# Designing a minibinder against a Chromobacterium DUF1902 protein

The target is a DUF1902 domain-containing protein from Chromobacterium.

Target sequence: MKPFSVHAVRDAEAGVWVASSKDVRGLVAEASTREELVAKLKVRIPELLELNDQPLPEGEIRFRLKWEEVSTEVICD

Starting binder sequence: MVYYIIRTTDGDEWILQVDSDLNILKAFFNGSELPLDYDESFRFGNYSVARFYDRDYDRWITFFLSLDGKSALFTE

A model of the two together, with the target as the first chain:
Amino acid sequence: MKPFSVHAVRDAEAGVWVASSKDVRGLVAEASTREELVAKLKVRIPELLELNDQPLPEGEIRFRLKWEEVSTEVICD
Amino acid sequence: MVYYIIRTTDGDEWILQVDSDLNILKAFFNGSELPLDYDESFRFGNYSVARFYDRDYDRWITFFLSLDGKSALFTE
Repeated sequence: MKPFSVHAVRDAEAGVWVASSKDVRGLVAEASTREELVAKLKVRIPELLELNDQPLPEGEIRFRLKWEEVSTEVICD
Repeated sequence: MVYYIIRTTDGDEWILQVDSDLNILKAFFNGSELPLDYDESFRFGNYSVARFYDRDYDRWITFFLSLDGKSALFTE
């Protein structure tokens, strides 16, 4: 079974990582470090799969993180 | 009215037209407006989070807009 895809994006202004997933509907997470974010995802993913009535894998739940740092420019008119 | 430019590591660019209540009014992807199907929005920590379905690329997308107005992030 393929791991669940999780996209984690750095908000350098706020000093945190935020994450969502195309495979786990409703997943959002925020943490100051990569390690803290992974810990939260380990808890949140099974909870959301159950709430969404998505199939729960037997045994371990696997997810793959894509870590990205994007740039933002703000223009006020 | 505020515009956010988000550039991803893949070389893609979003431009978001955003009102003073942090509603995303229009979204442009790589120079072209994409009509995104609104799904939901909610507050998450210091962000206003908005989810859309992008019919042209067949994907769910999420934007995080910081409440202080300083940052905008794109995730799938």

All structures and outcomes here are computed, and none rests on a binding experiment.

## 1. Arg51 and Leu73

The first variant has phenylalanine in place of binder Arg51, which grazes target Gly26, and isoleucine in place of Leu73, which rests on target Val9 and Asp11. The pair is predicted to destabilize the complex greatly.

Phe51 packs against target Gly26 and Val28, and Ile73 adds target Val18 and Val70. However, binder Ile5 stops packing on target Glu73, and binder Thr9 loses its hydrogen bonds to target Glu68. The added packing may come at the cost of fit elsewhere.

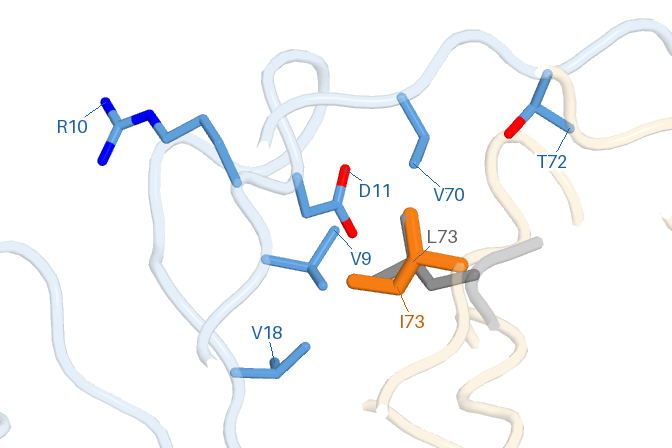
Isoleucine in place of Leu73 near target Val9, Asp11, Val18 and Val70, with the old side chain gray, the new one orange and the target blue. Dashes in these pictures mark polar contacts in a single prediction; a bond that most other predictions lack is treated as absent in the text.

## 2. Arg7 and Phe64

Binder Arg7, in the first strand, pairs its backbone with target Ser71 and forms a salt bridge with target Glu73, while binder Phe64 covers target Val18 and Val28. This variant puts tryptophan in place of Arg7 and isoleucine in place of Phe64.

Strong destabilization is predicted, and no reliable binding arrangement emerges. Tryptophan cannot form the salt bridge and may crowd the paired strands, although the smaller Ile64 could also contribute.

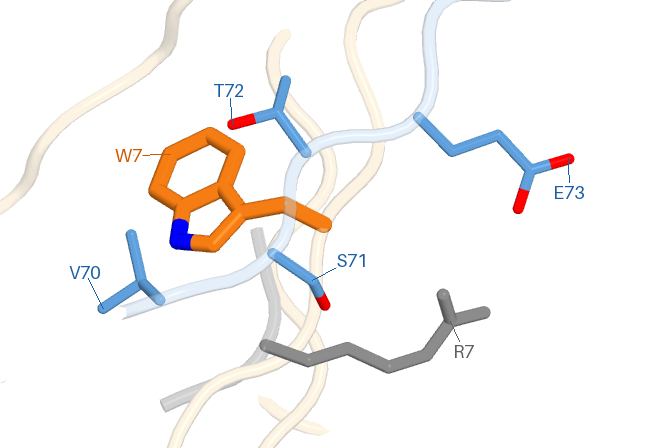
Tryptophan in place of Arg7, overlaid on the parent's pose, near target Ser71 and Glu73.

## 3. Ile5 and Lys70

Valine goes in place of binder Ile5, which packs and pairs its backbone with target Glu73. Arginine goes in place of Lys70, a loop residue that lies against target Glu13 in a salt bridge.

Predicted stability is essentially unchanged, so the parent sequence stays. Both positions lose packing, but the backbone pairing and salt bridge survive, which may explain the tolerance.

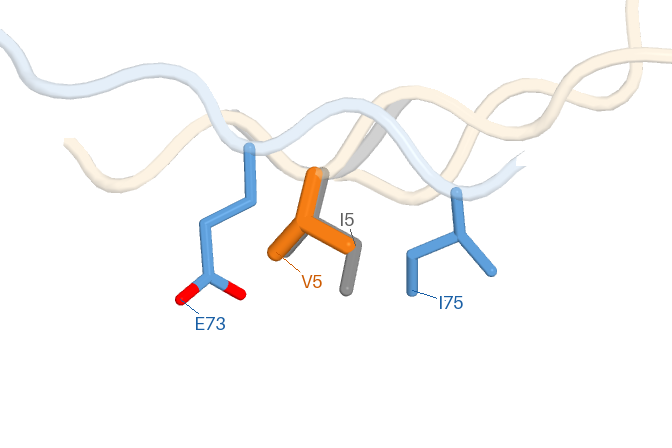
Valine in place of Ile5, beside target Glu73 and Ile75.

## 4. Phe44 and Tyr47

This variant carries serine in place of binder Phe44, which lies across target Val28, Ala29 and Glu30. It also has phenylalanine in place of Tyr47, which hydrogen-bonds to target Asp11 and packs on it and Val18.

The substitutions are predicted to destabilize the complex. Ser44 hardly reaches the target, and Phe47 shifts toward target Val16 and Glu30 while retaining Val18. Losing the tyrosine hydroxyl, and with it the bond to Asp11, is one plausible cause.

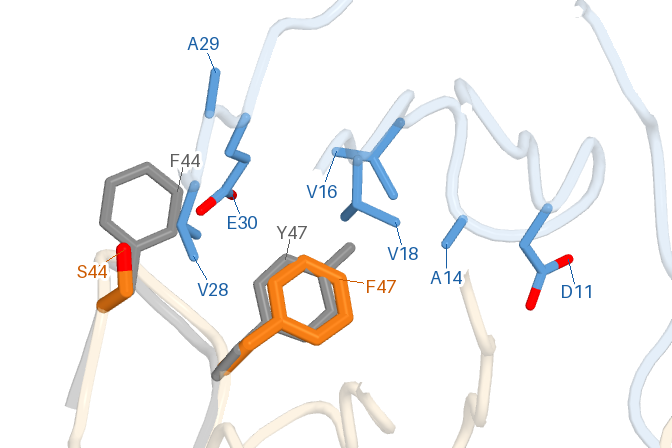
Phenylalanine in place of Tyr47 and serine in place of Phe44, near target Asp11, Val16, Val18, Val28 and Glu30.

## 5. Lys70 and Ala72

Arginine again goes in place of binder Lys70, the partner of target Glu13. It is joined by lysine in place of Ala72, whose backbone hydrogen-bonds to target Thr72.

The variant is predicted to destabilize the complex severely and yields no trustworthy pose. Because Arg70 is tolerated in variant 3, Lys72 is the likelier cause, perhaps because a long, charged side chain cannot fit so close to the target strand.

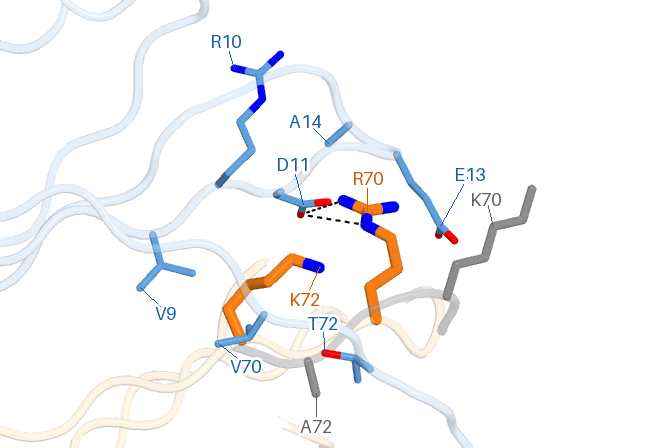
Lysine in place of Ala72 and arginine in place of Lys70, near target Asp11, Glu13 and Thr72.

## 6. Tyr4 and Ser71

Binder Tyr4 packs against target Val74, and binder Ser71 hydrogen-bonds to target Asp11. With phenylalanine in place of Tyr4 and leucine in place of Ser71, the complex is predicted to be about as stable as before, and the parent sequence is retained.

Phe4 still meets Val74, suggesting that the ring matters more than the hydroxyl. Leu71 trades the hydrogen bond for packing on Asp11, apparently at little cost.

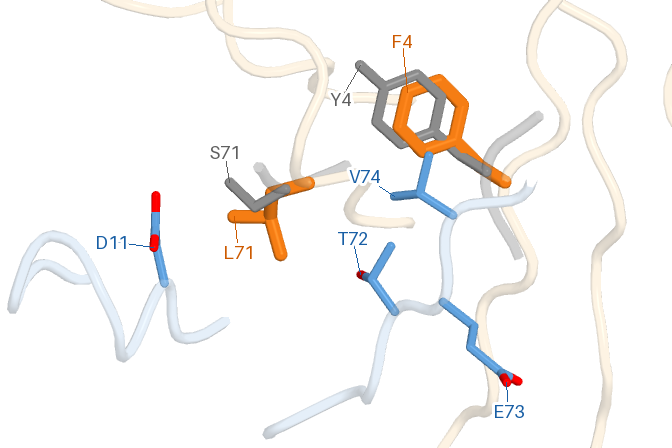
Phenylalanine in place of Tyr4 and leucine in place of Ser71, near target Val74 and Asp11.

## 7. Phe42 and Ala72

Here tyrosine stands in place of binder Phe42, which rests on target Val28, and aspartate in place of Ala72, the backbone partner of target Thr72.

The prediction is a large destabilization, with no dependable placement of the binder. Asp72 brings bulk and negative charge near target Asp11. The result fits a lack of room at position 72, though Tyr42 may share the responsibility.

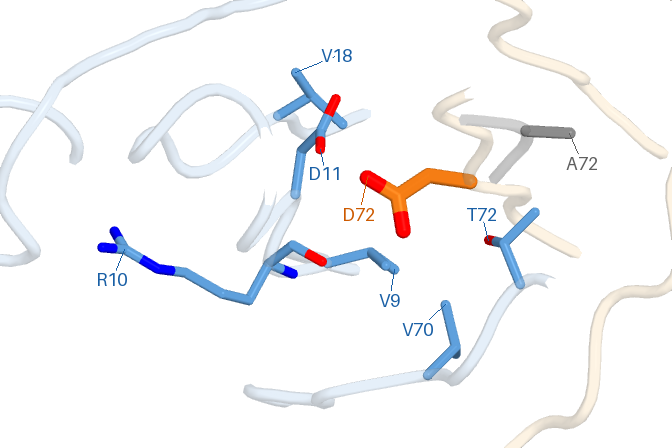
Aspartate in place of Ala72, overlaid on the parent's pose, near target Asp11, Val70 and Thr72.

## 8. Arg51 and Leu73

The substitutions are histidine in place of binder Arg51, which only brushes target Gly26, and arginine in place of Leu73, which packs on target Val9 and Asp11.

Together they are predicted to destabilize the complex sharply, leaving its arrangement uncertain. Arginine probably suits the valine-rich surface poorly, despite the nearby aspartate. Both this variant and variant 1 also remove Arg51, so its loss remains an alternative explanation.

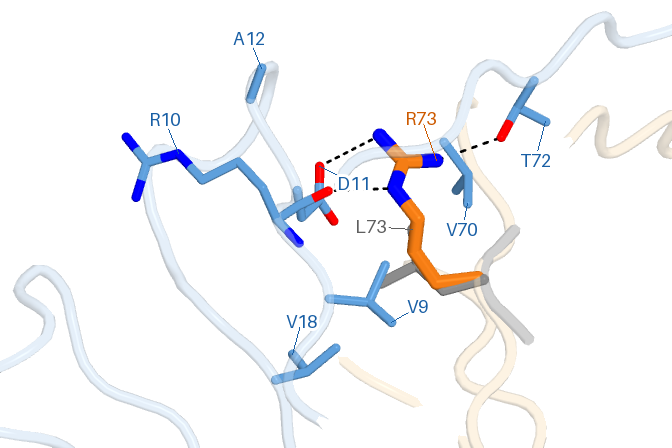
Arginine in place of Leu73, near target Val9, Asp11, Val18 and Val70.

## 9. Phe44 and Phe64

This variant has glutamate in place of binder Phe44, which spans target Val28 to Glu30, and isoleucine in place of Phe64, which contacts target Val18 and Val28. It is predicted to stabilize the complex and becomes the parent sequence.

Glu44 keeps Val28, and Ile64 keeps Val18. Binder Glu40 gains a salt bridge with target Arg25 and binder Phe42 reaches target Gly26, although binder Thr9 leaves target Glu68. Removing the bulky rings may let the binder settle against the target's Arg25 loop, but neither substitution can be credited alone. The result also points toward Trp7 as the difficulty in variant 2.

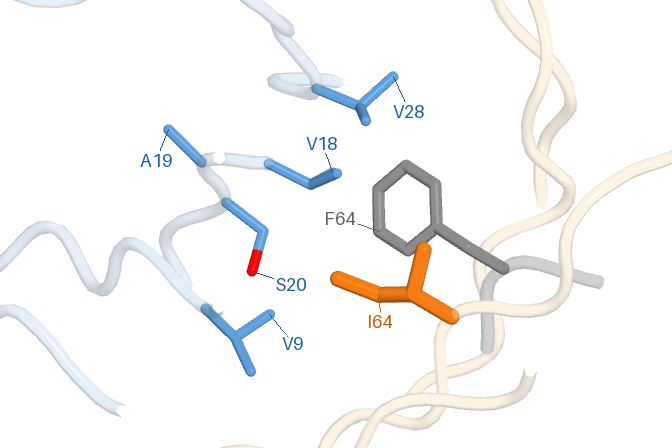
Isoleucine in place of Phe64, near target Val18 and Val28.

## 10. Tyr4 and Lys70

In the new parent sequence, binder Tyr4 packs on target Val74 and binder Lys70 on target Glu13. Tryptophan in place of Tyr4, with glutamate in place of Lys70, is predicted to destabilize the complex substantially.

Trp4 maintains its contact, but Glu70 only skims Glu13 and Val74. Repulsion between the glutamates is a likely reason, consistent with the tolerance of arginine here. The larger ring may also matter.

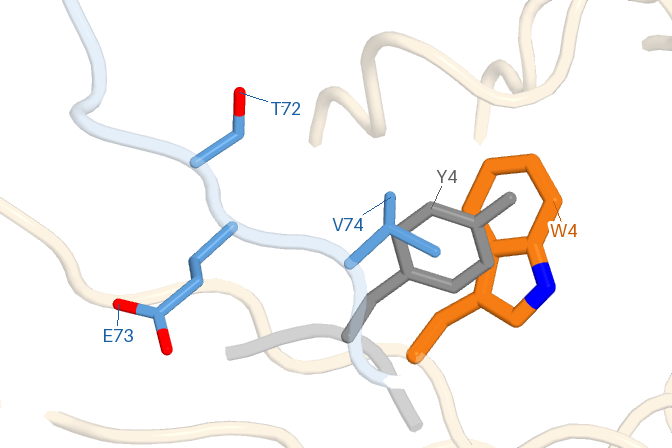
Tryptophan in place of Tyr4, beside target Thr72, Glu73 and Val74.

## 11. Arg7 and Thr75

Lysine goes in place of binder Arg7, the partner of target Ser71 and Glu73. Asparagine goes in place of Thr75, which now hydrogen-bonds to target His7 and Glu68.

A large destabilization is predicted. Lys7 preserves the backbone pairing but not the salt bridge, so positive charge alone seems insufficient. Asn75 still packs on His7 but exchanges its hydrogen bonds for a bond to target Ser20, and it is also less suited to a strand than threonine.

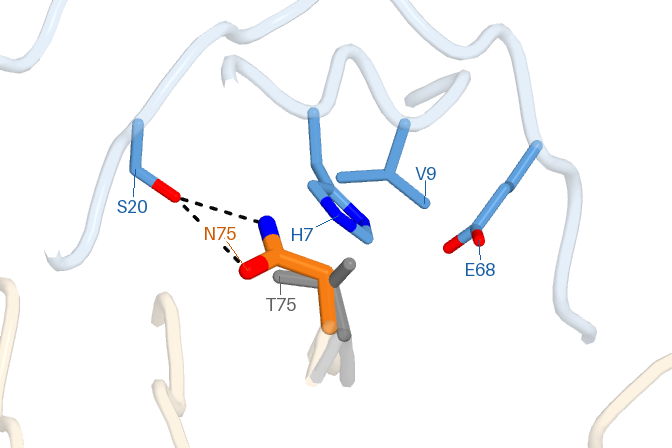
Asparagine in place of Thr75, near target His7, Ser20 and Glu68.

## 12. Arg7 and Glu76

This variant combines asparagine in place of binder Arg7, which bridges to target Glu73, with aspartate in place of the terminal Glu76, whose backbone bonds to target His7.

The combination is predicted to destabilize the complex. Asn7 retains only the backbone pairing with target Ser71, while Asp76 loses His7 and sits near the like charge of target Glu68. Both the missing bonds and the repulsion could contribute.

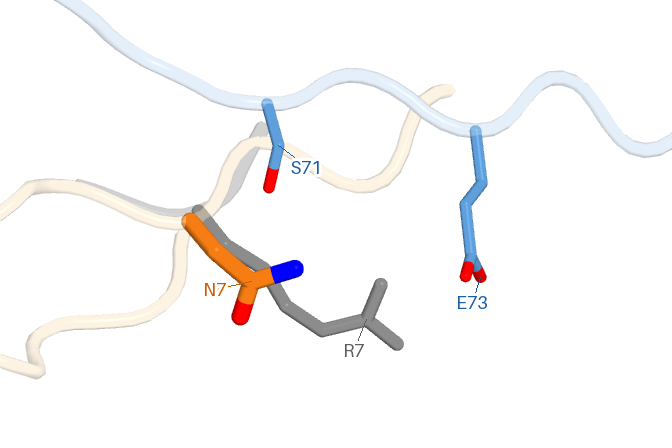
Asparagine in place of Arg7, near target Ser71 and Glu73.

## 13. Ile5 and Ile6

Binder Ile5 now packs on target Glu73 and Ile75, and binder Ile6 on target Val70. With phenylalanine in place of Ile5 and methionine in place of Ile6, the model predicts a heavily destabilized complex.

Phe5 keeps its contacts, but Met6 moves to target Thr72. Binder Leu73 also leaves Val70, and binder Arg7 loses its salt bridge. Replacing these branched, strand-favoring residues may disturb the fit of the paired strands.

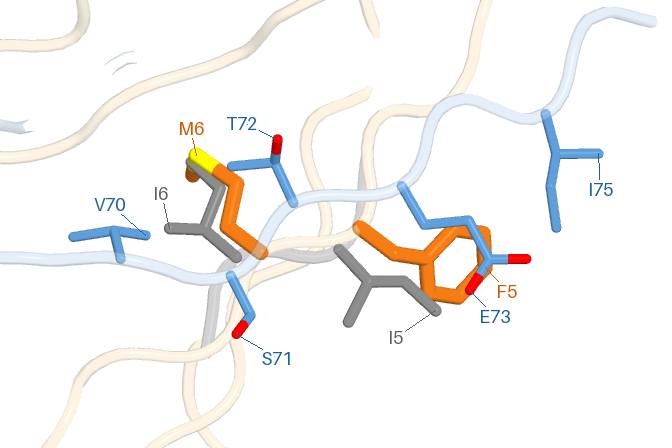
Phenylalanine in place of Ile5 and methionine in place of Ile6, near target Val70, Thr72, Glu73 and Ile75.

## 14. Ile5 and Tyr47

Threonine goes in place of binder Ile5, beside target Glu73 and Ile75. Asparagine goes in place of Tyr47, which bonds to target Asp11 and also packs on Val18 and Glu30.

These are predicted to destabilize the complex greatly, and no credible pose is found. Threonine resembles the tolerated valine in shape, though it is more polar, so suspicion falls mainly on Asn47, which lacks tyrosine's reach and ring.

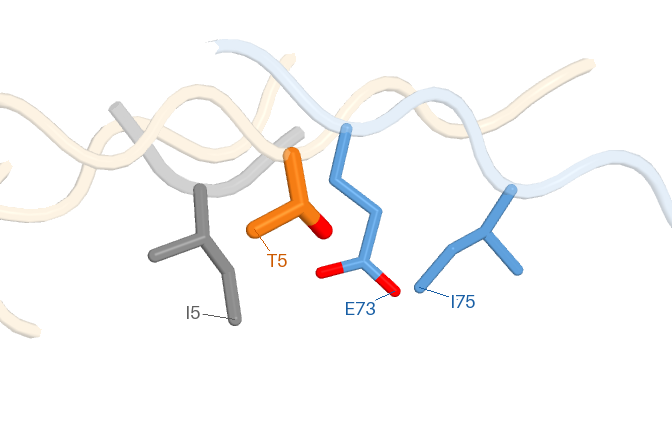
Threonine in place of Ile5, near target Glu73 and Ile75.

## 15. Ser20 and Asp68

The variant has glutamate in place of binder Ser20 and serine in place of Asp68, both loop residues without lasting target contact.

No appreciable change in stability is predicted, and the parent sequence stands. The new residues likewise stay clear of the target, which probably explains the result, although binder Asp39 loses a salt bridge with target Arg25.

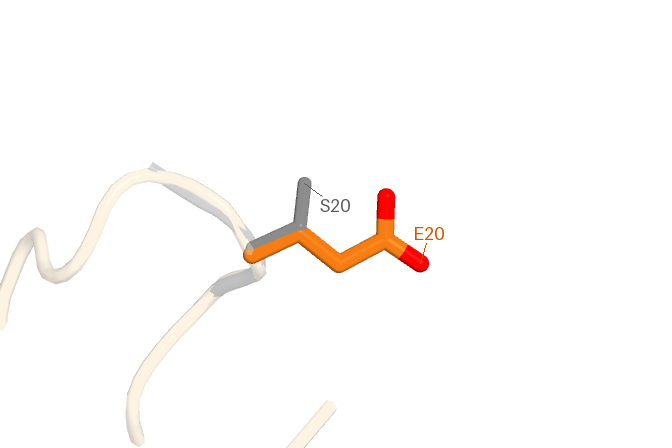
Glutamate in place of Ser20, with no target residue close enough to show.

## 16. Tyr3 and Asn46

Binder Tyr3 pairs its backbone with target Ile75, and binder Asn46 packs on and hydrogen-bonds to target Glu30. Isoleucine in place of Tyr3 and valine in place of Asn46 are predicted to leave stability roughly level, and neither is carried forward.

Ile3 preserves the pairing, which needs no particular side chain. Val46 scarcely contacts Glu30, a loss perhaps offset as binder Glu40 bonds to target Gly26 and binder Tyr47 reaches target Val28.

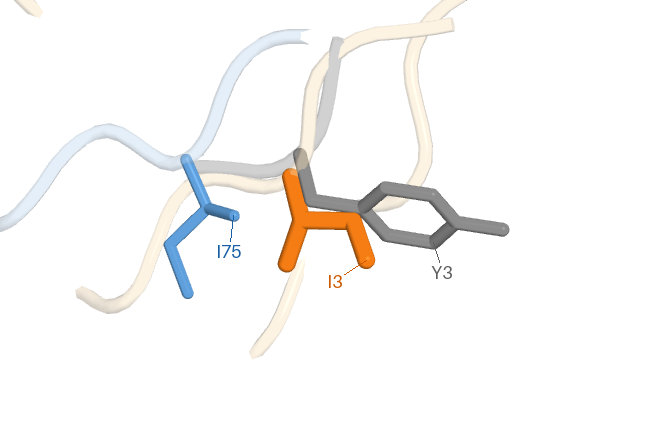
Isoleucine in place of Tyr3, beside target Ile75.

## 17. Thr8 and Trp60

This variant puts phenylalanine in place of binder Thr8, which lightly contacts target Val70, and glutamate in place of Trp60, which lies against target Lys22.

It is predicted to destabilize the complex considerably. Phe8 packs on Val70, Glu60 still meets Lys22, and binder Glu44 gains a salt bridge with target Arg44. Binder Asp39 and Asn46 lose contacts, but these changes do not readily account for so large an effect.

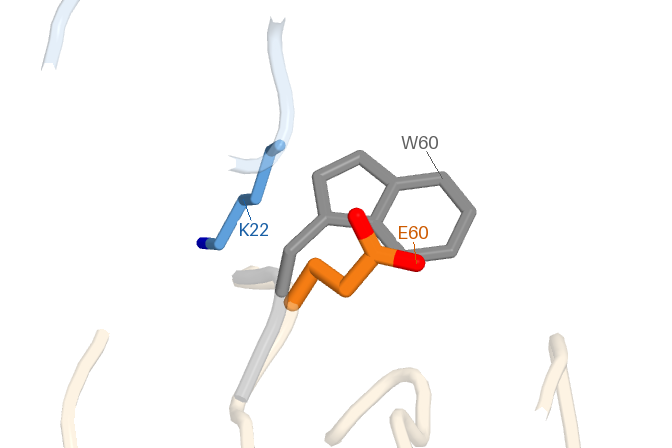
Glutamate in place of Trp60, beside target Lys22.

## 18. Phe42 and Tyr47

Binder Phe42 now covers target Gly26, Leu27 and Val28, while binder Tyr47 contacts target Asp11, Val18 and Glu30. The variant has valine in place of Phe42 and glutamate in place of Tyr47.

Severe destabilization is predicted, without a well-defined binding arrangement. Valine probably covers too little of the hydrophobic patch, and Glu47 would place a negative charge between acidic target residues.

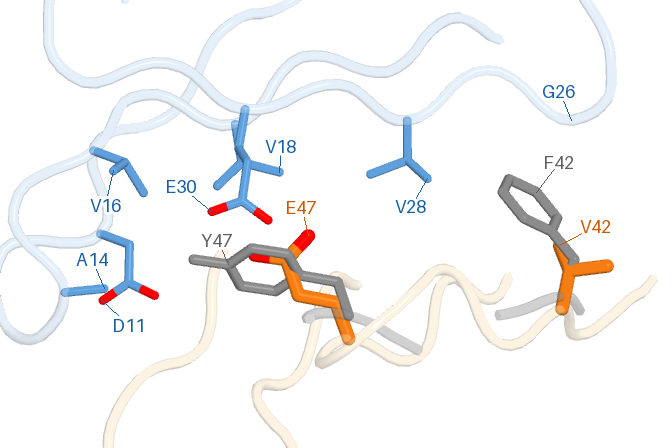
Glutamate in place of Tyr47 and valine in place of Phe42, overlaid on the parent's pose, near target Asp11, Val18, Val28 and Glu30.

## 19. Asn46 and Ala72

Arginine goes in place of binder Asn46, which hydrogen-bonds to target Glu30, and glycine in place of Ala72, whose backbone bonds to target Thr72. The variant is predicted to stabilize the complex and becomes the parent sequence.

Arg46 forms a salt bridge with Glu30, Gly72 keeps the backbone bond, and binder Tyr47 gains target Val28. Charge pairing and reduced crowding are both plausible reasons, the latter fitting the results with lysine and aspartate at position 72.

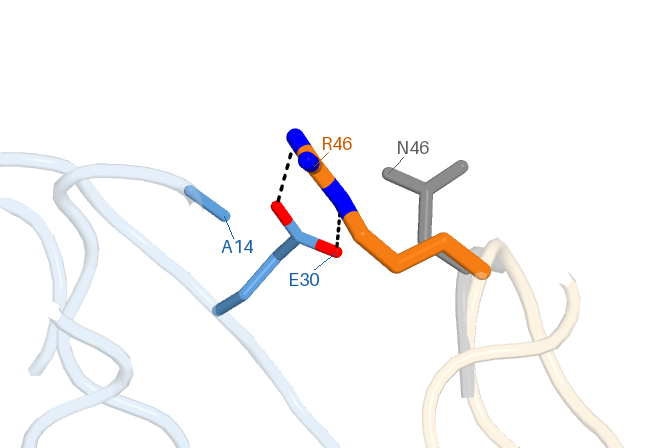
Arginine in place of Asn46, near target Ala14 and Glu30.

## The final design and what the predictions favor

The best design carries Glu44, Arg46, Ile64 and Gly72. It is predicted to form a much more stable complex than the starting binder, with a confidently modelled interface.

Final binder sequence: MVYYIIRTTDGDEWILQVDSDLNILKAFFNGSELPLDYDESFREGRYSVARFYDRDYDRWITFILSLDGKSGLFTE

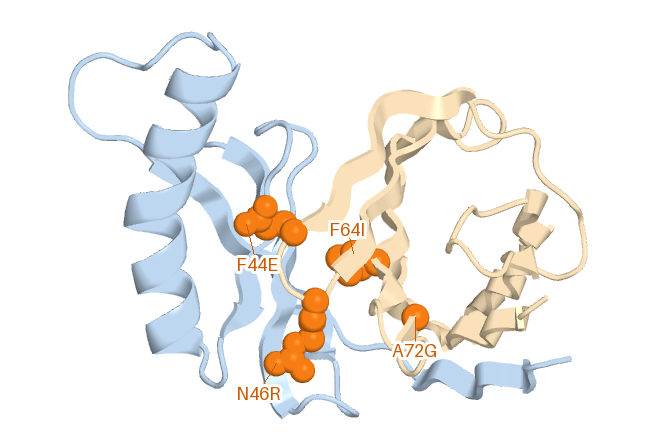
The final complex, with the target pale blue, the binder pale orange and the substituted side chains as orange spheres.

Because substitutions come in pairs, preferences at single positions are inferences. The predictions favor a first strand whose backbone, at binder positions 1, 3, 5 and 7, pairs with the target's C-terminal strand. They favor tyrosine or phenylalanine at 4 and branched hydrophobic residues at 5 and 6. Every variant replacing Arg7 fares worse, although its salt bridge is absent from the final model.

Across the target's Val9, Val18 and Val28 surface, the predictions favor binder Phe42, Tyr47, Ile64 and Leu73, with the tyrosine hydroxyl reaching target Asp11. Around that patch they favor complementary charges: binder Asp39 and Glu40 at target Arg25, Arg46 at target Glu30, and lysine or arginine at 70 near target Glu13. Binder Thr75 and Glu76 supply hydrogen bonds to target His7.

The predictions argue against large or charged side chains at binder position 72, acidic residues at 47 or 70, and loss of the ring at 42 or 47. Added bulk is no dependable gain, and the modelled complex improves when the phenylalanines at 44 and 64 give way together to glutamate and isoleucine.